The target is the ascorbate-specific PTS system EIIA component from Bacillota.

Target sequence: MITDLIQEKNCFMIDSVSDWKEAVKVACRPMIEQGFCTEEYEKAVFESTEKFGPYYVLCENLALIHASLAAGVNETQMAVTVLKKPVKFSPDGYDVRVLVTLVAKDRVSHMEGIQSVSNIFSDPEKVQKILDAPSTKEIYDLFISSTCENK

Starting minibinder sequence: GKSRKEIMEMADDIEKDIEKALKTGKFKDLLRVVKKMDEAIDEYRKLLGEDDKELNEMIKRYKKIKAQIKRPGEKMPSFSAAHLQLVLRTIFPQ

All structures and outcomes are computed predictions, and none has been confirmed by experiment.

The first design changes glutamate 54 to threonine in the binder's third helix, and predicted binding worsens sharply. Glu54 lies against target Arg107 and forms a salt bridge with it, whereas the variant has no reliable docked position. A short, neutral threonine probably cannot sustain that pairing. The starting design remains the current lead.

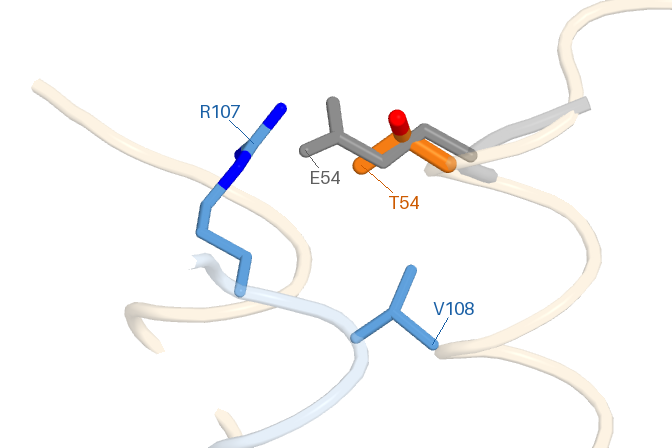
Glutamate 54 to threonine, overlaid on the earlier pose, with the old side chain gray, the new one orange and target Arg107 and Val108 blue. Here and below, any dashes link polar atoms that lie close in one sampled model; the text follows the consensus of the predictions, so the two can differ.

When isoleucine 65 to leucine (helix 3) and serine 80 to tyrosine (helix 4) are modeled together, the complex is stabilized. Ile65 rests on target Gln115, while Leu65 only grazes Ser118. Tyr80 brushes target Ser118 and Ser122, where serine has no lasting contact. Binder His83 trades its contacts with target Ile114 for Leu58, which binder Phe79 releases. These shifts do not clearly explain the gain, and neither replacement can be credited alone. Both enter the current lead.

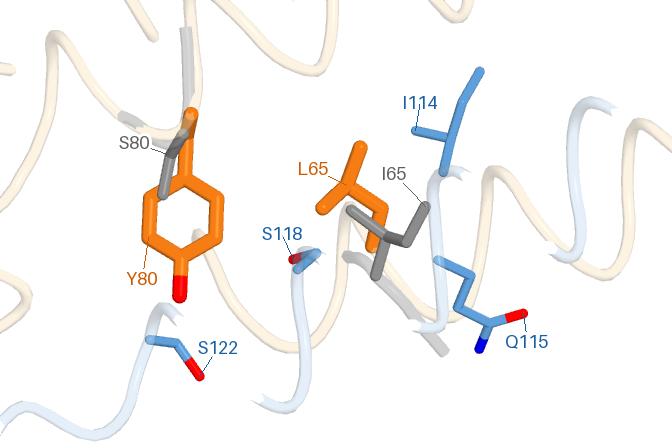
Isoleucine 65 to leucine and serine 80 to tyrosine, with target Ile114, Gln115, Ser118 and Ser122.

The next design combines tyrosine 44 to leucine (helix 2), methionine 58 to isoleucine (helix 3) and histidine 83 to tyrosine (helix 4). The predicted verdict is a severely impaired binder. Leu44 loses a faint contact with target Arg107, and Ile58 keeps methionine's partners. Tyr83 leaves target Leu58 and hydrogen-bonds to the backbone of Ile114 and Gln115. The contacts do not account for the loss, and all three replacements are dropped.

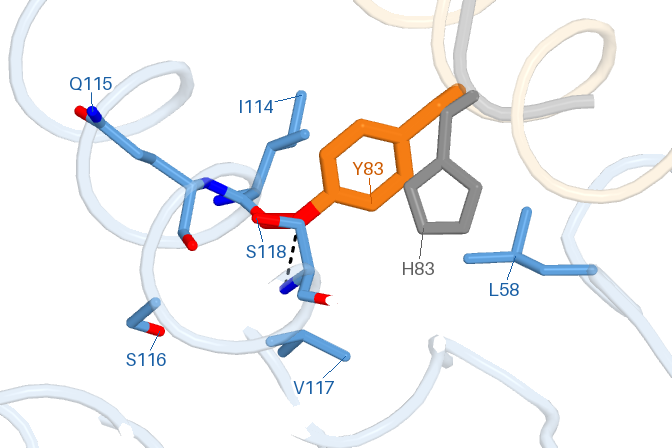
Histidine 83 to tyrosine, with target Leu58 and Ile114 through Ser118.

Versus the current lead, isoleucine 91 to aspartate in helix 4 is predicted to bind far worse. Ile91 hydrogen-bonds through its backbone to target Arg107, and the variant cannot be placed with confidence. Aspartate has the same backbone, so the likely cause is a charged side chain in a setting suited to a nonpolar one. Ile91 stays.

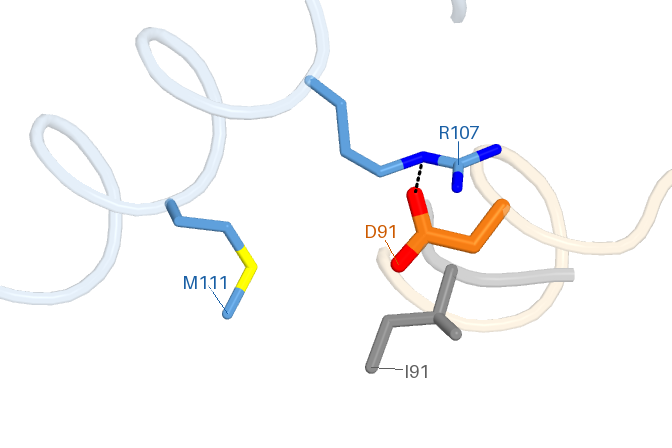
Isoleucine 91 to aspartate, with target Arg107 and Met111.

For arginine 89 to methionine, also in helix 4, the computed consequence is weaker binding. Arg89 skims target Phe52 and Tyr55, and Met89 settles more firmly against Tyr55. However, binder Thr90 loses its hydrogen bond and packing with target His110, which appears to outweigh the nonpolar gain. The current lead is unchanged.

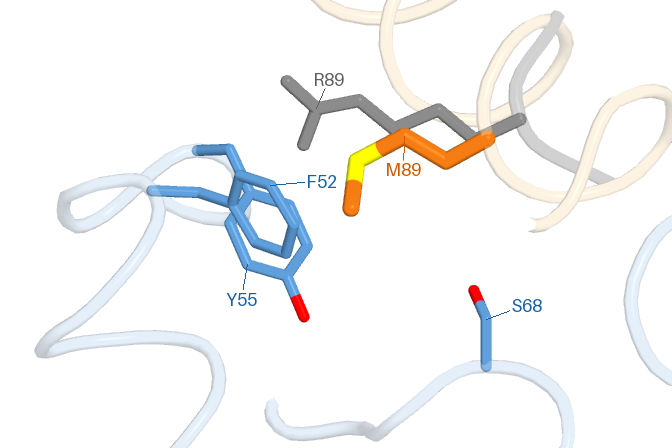
Arginine 89 to methionine, with target Phe52, Tyr55 and Ser68.

When glutamate 54 to leucine, threonine 90 to leucine and proline 93 to isoleucine are modeled, the complex is strongly destabilized. In the current lead all three positions meet target Arg107: Glu54 by its salt bridge, Thr90 in helix 4 by packing and a backbone hydrogen bond, and loop residue Pro93 only lightly. No dependable arrangement emerges for the variant. Losing two polar side chains is a plausible cause, though the effects cannot be separated. None is kept.

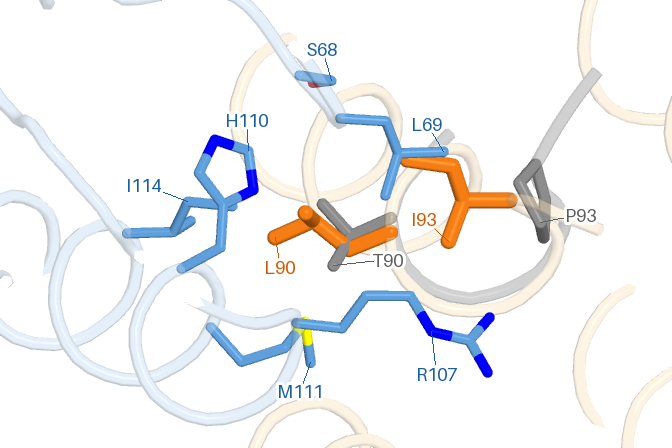
Threonine 90 to leucine and proline 93 to isoleucine, overlaid on the earlier pose near target Leu69, Arg107, His110 and Met111.

For threonine 90 to tryptophan, the prediction is a much poorer binder. Thr90 fits among target Arg107, His110 and Met111 and hydrogen-bonds to His110, while the variant's docking is uncertain. The bulky indole probably neither fits this space nor reproduces the hydroxyl's bond. Thr90 is retained.

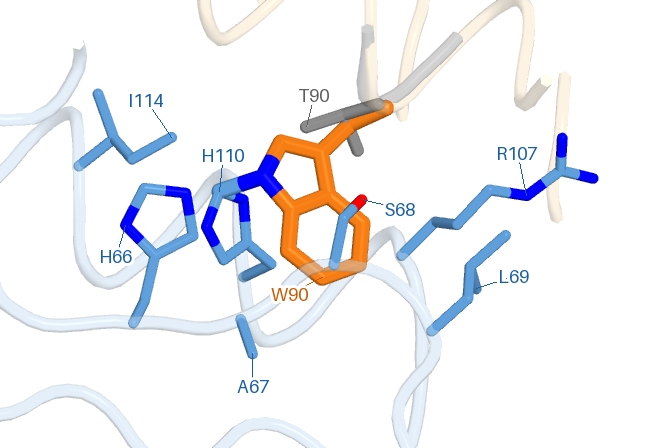
Threonine 90 to tryptophan, with target His66, Leu69, Arg107, His110 and Ile114.

Against the current lead, glutamate 54 to arginine with methionine 76 to tyrosine is expected to bind far worse. Glu54 pairs with target Arg107 and loop residue Met76 leans on target Ser122, but the variant finds no convincing position. Repulsion between two arginines is a reasonable inference, although the larger tyrosine may contribute. Both replacements are discarded.

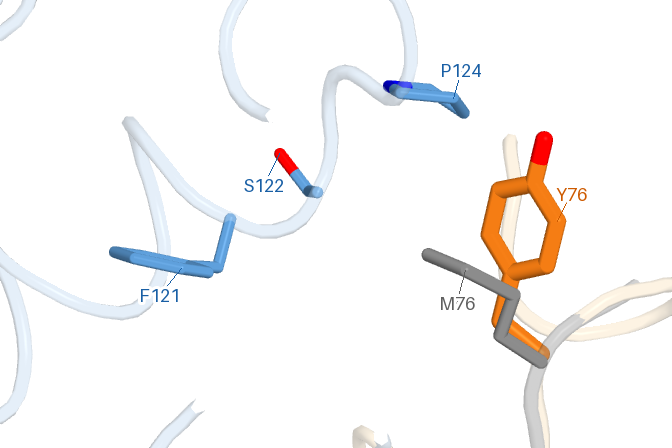
Methionine 76 to tyrosine, overlaid on the earlier pose near target Phe121, Ser122 and Pro124.

The next replacement is proline 72 to lysine in helix 3, and predicted binding improves. Proline makes no persistent target contact, whereas Lys72 hydrogen-bonds to both the backbone and side chain of target Ser122. Its length and terminal amine seem to reach acceptors unavailable to proline. Lys72 joins the current lead.

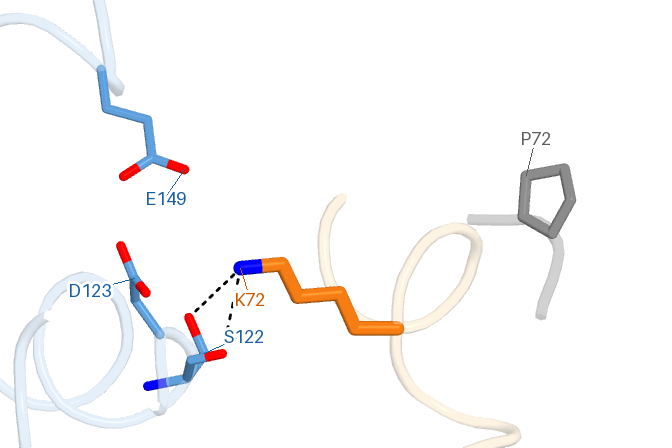
Proline 72 to lysine, with the old binder overlaid on the new pose near target Ser122, Asp123 and Glu149.

When arginine 61 to isoleucine is modeled in helix 3, the complex is greatly destabilized. Arg61 lies against target Met111 and Glu112 and forms a salt bridge with the latter. The variant has no trustworthy placement, suggesting that in this sequence nothing compensates for the lost charge pair. The current lead stands.

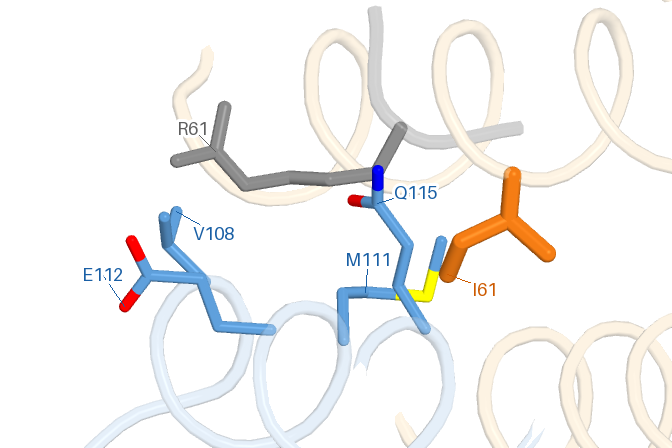
Arginine 61 to isoleucine, overlaid on the earlier pose near target Val108, Met111, Glu112 and Gln115.

For threonine 90 to serine, the computed verdict is an impaired binder. Ser90 preserves the hydrogen bond to target His110 and the contact with Met111, but loses packing against Arg107 and His110. Threonine's methyl group therefore appears to matter alongside its hydroxyl, and Thr90 stays.

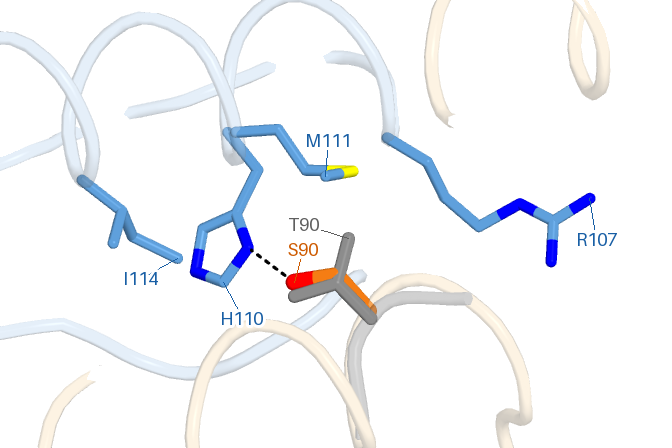
Threonine 90 to serine, with target Arg107, His110, Met111 and Ile114.

Compared with the current lead, methionine 58 to glutamine is predicted to bind much more weakly. Met58 nestles against target Arg107, Val108 and Met111, while the variant does not dock reliably. Glutamine is similar in length, but its polar amide probably suits this largely nonpolar contact poorly. Met58 is kept.

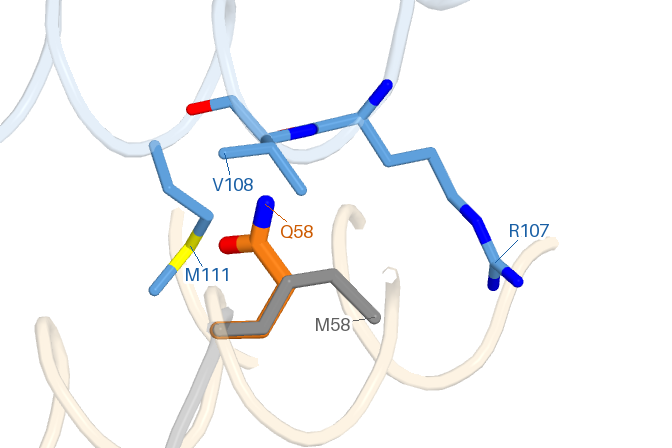
Methionine 58 to glutamine, overlaid on the earlier pose near target Arg107, Val108 and Met111.

With histidine 83 to leucine, modeled binding worsens markedly. Leu83 keeps histidine's contacts with target Leu58 and Ser118 and adds Ile114, but the binder shifts. Its Leu31, Lys35 and Asp38 now meet target Gln115, Met111 and Arg107, respectively, while its Glu54 and Glu57 lose Arg107 and Val108. The new arrangement, despite a salt bridge from Asp38, seems a poor substitute. The replacement is not adopted.

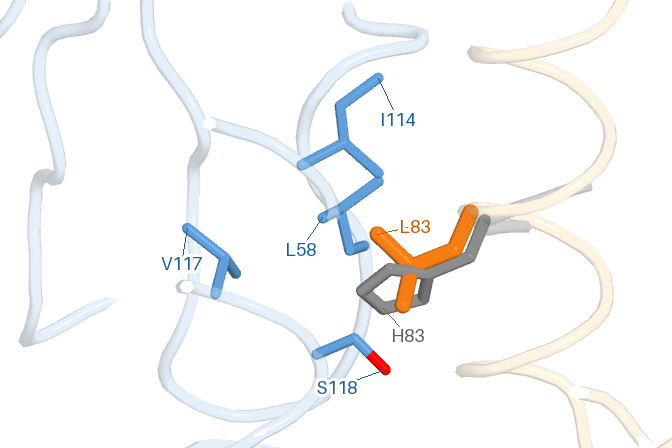
Histidine 83 to leucine, with target Leu58, Ile114, Val117 and Ser118.

When methionine 58 to glycine, arginine 61 to tyrosine and methionine 76 to glutamate are modeled, the complex is heavily destabilized. The original residues contact target Arg107, Val108, Met111, Glu112 and Ser122, and the variant's position is unresolved. Glycine removes side-chain packing and may loosen helix 3, but no single replacement can be blamed. None is carried forward.

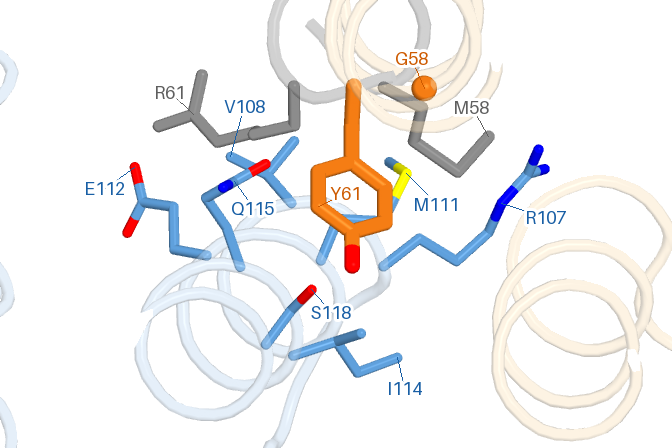
Arginine 61 to tyrosine and methionine 58 to glycine, with target Arg107, Val108, Met111, Glu112 and Gln115.

The next design combines arginine 61 to isoleucine with serine 78 to arginine and histidine 83 to isoleucine, the latter two in helix 4. The predicted verdict is a greatly improved binder. Ile61 gives up the salt bridge but still lies against target Met111 and Glu112, and adds Gln115. Arg78 grazes target Tyr94, where serine has no steady partner. Ile83 keeps target Ser118 and exchanges Leu58 for Ile114, while binder Phe79 regains Leu58. Better nonpolar packing may underlie the gain. Because Ile61 alone is strongly unfavorable, its effect evidently depends on one or both companions. All three enter the current lead.

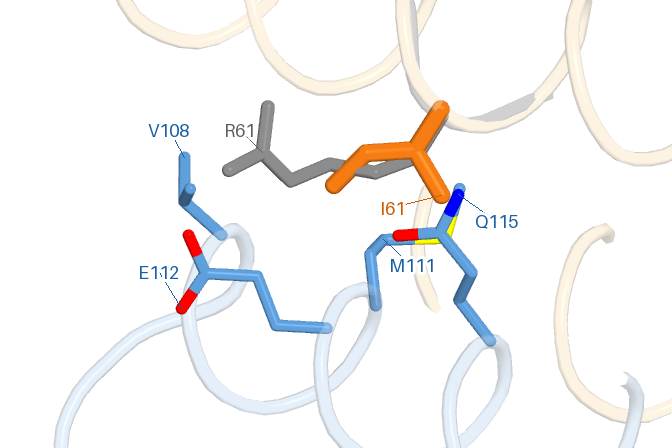
Arginine 61 to isoleucine, with target Val108, Met111, Glu112 and Gln115.

Versus the current lead, glutamine 85 to serine in helix 4 is predicted to bind about equally well. A glancing contact with target Tyr55 disappears, and binder Arg89 settles against that ring instead. Gln85 appears to contribute little, and the current lead is unchanged.

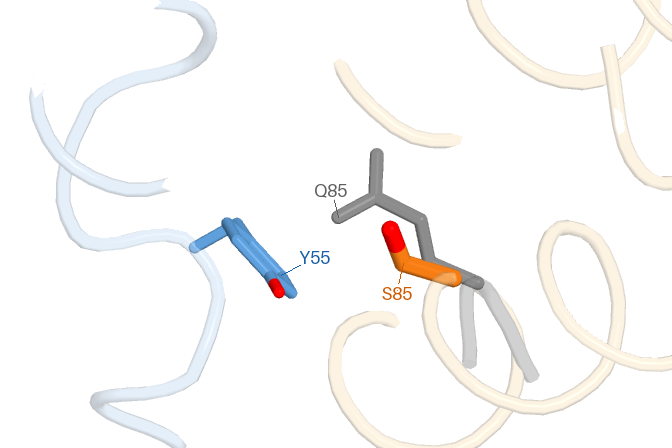
Glutamine 85 to serine, with target Tyr55.

The best design overall carries Ile61, Leu65, Lys72, Arg78, Tyr80 and Ile83. It has a confidently modeled interface and is predicted to bind far better than the start.

Final sequence: GKSRKEIMEMADDIEKDIEKALKTGKFKDLLRVVKKMDEAIDEYRKLLGEDDKELNEMIKIYKKLKAQIKRKGEKMPRFYAAILQLVLRTIFPQ

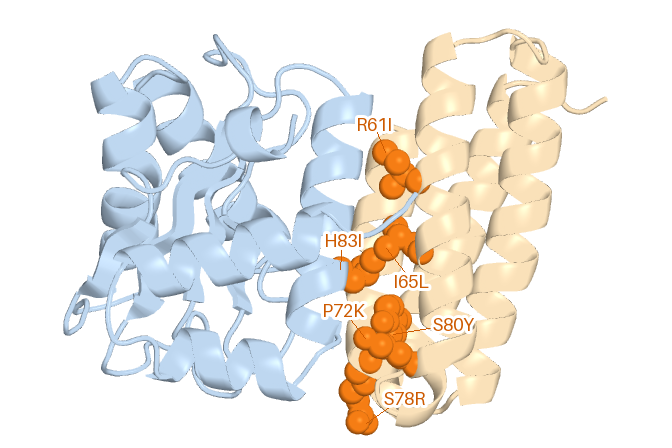
The final complex, with the target pale blue, the binder pale orange and side chains that differ from the start as orange spheres.

The predictions favor a binder whose third and fourth helices cover the target's helical stretch from Arg107 to Ser122. Nonpolar side chains form the center: binder Met58, Ile61, Val87 and Ile91 surround target Met111, binder Ile83 and Leu86 cover target Ile114, and binder Phe79 spans target Leu58, Cys59 and Phe121. Polar groups hold the ends. At one, target Arg107 favors an acid at binder position 54, and His110 a threonine at 90. At the other, binder Gln68 and Lys72 hydrogen-bond to target Ser122.

The predictions disfavor removing the acid at binder position 54, placing a polar side chain at 58 or an acid at 91, and enlarging or trimming Thr90 or disturbing its bond to target His110. Positions 61 and 83 are best judged in combination: Ile61 alone and Leu83 alone fare badly, whereas isoleucines at both, together with Arg78, give the strongest predicted binding.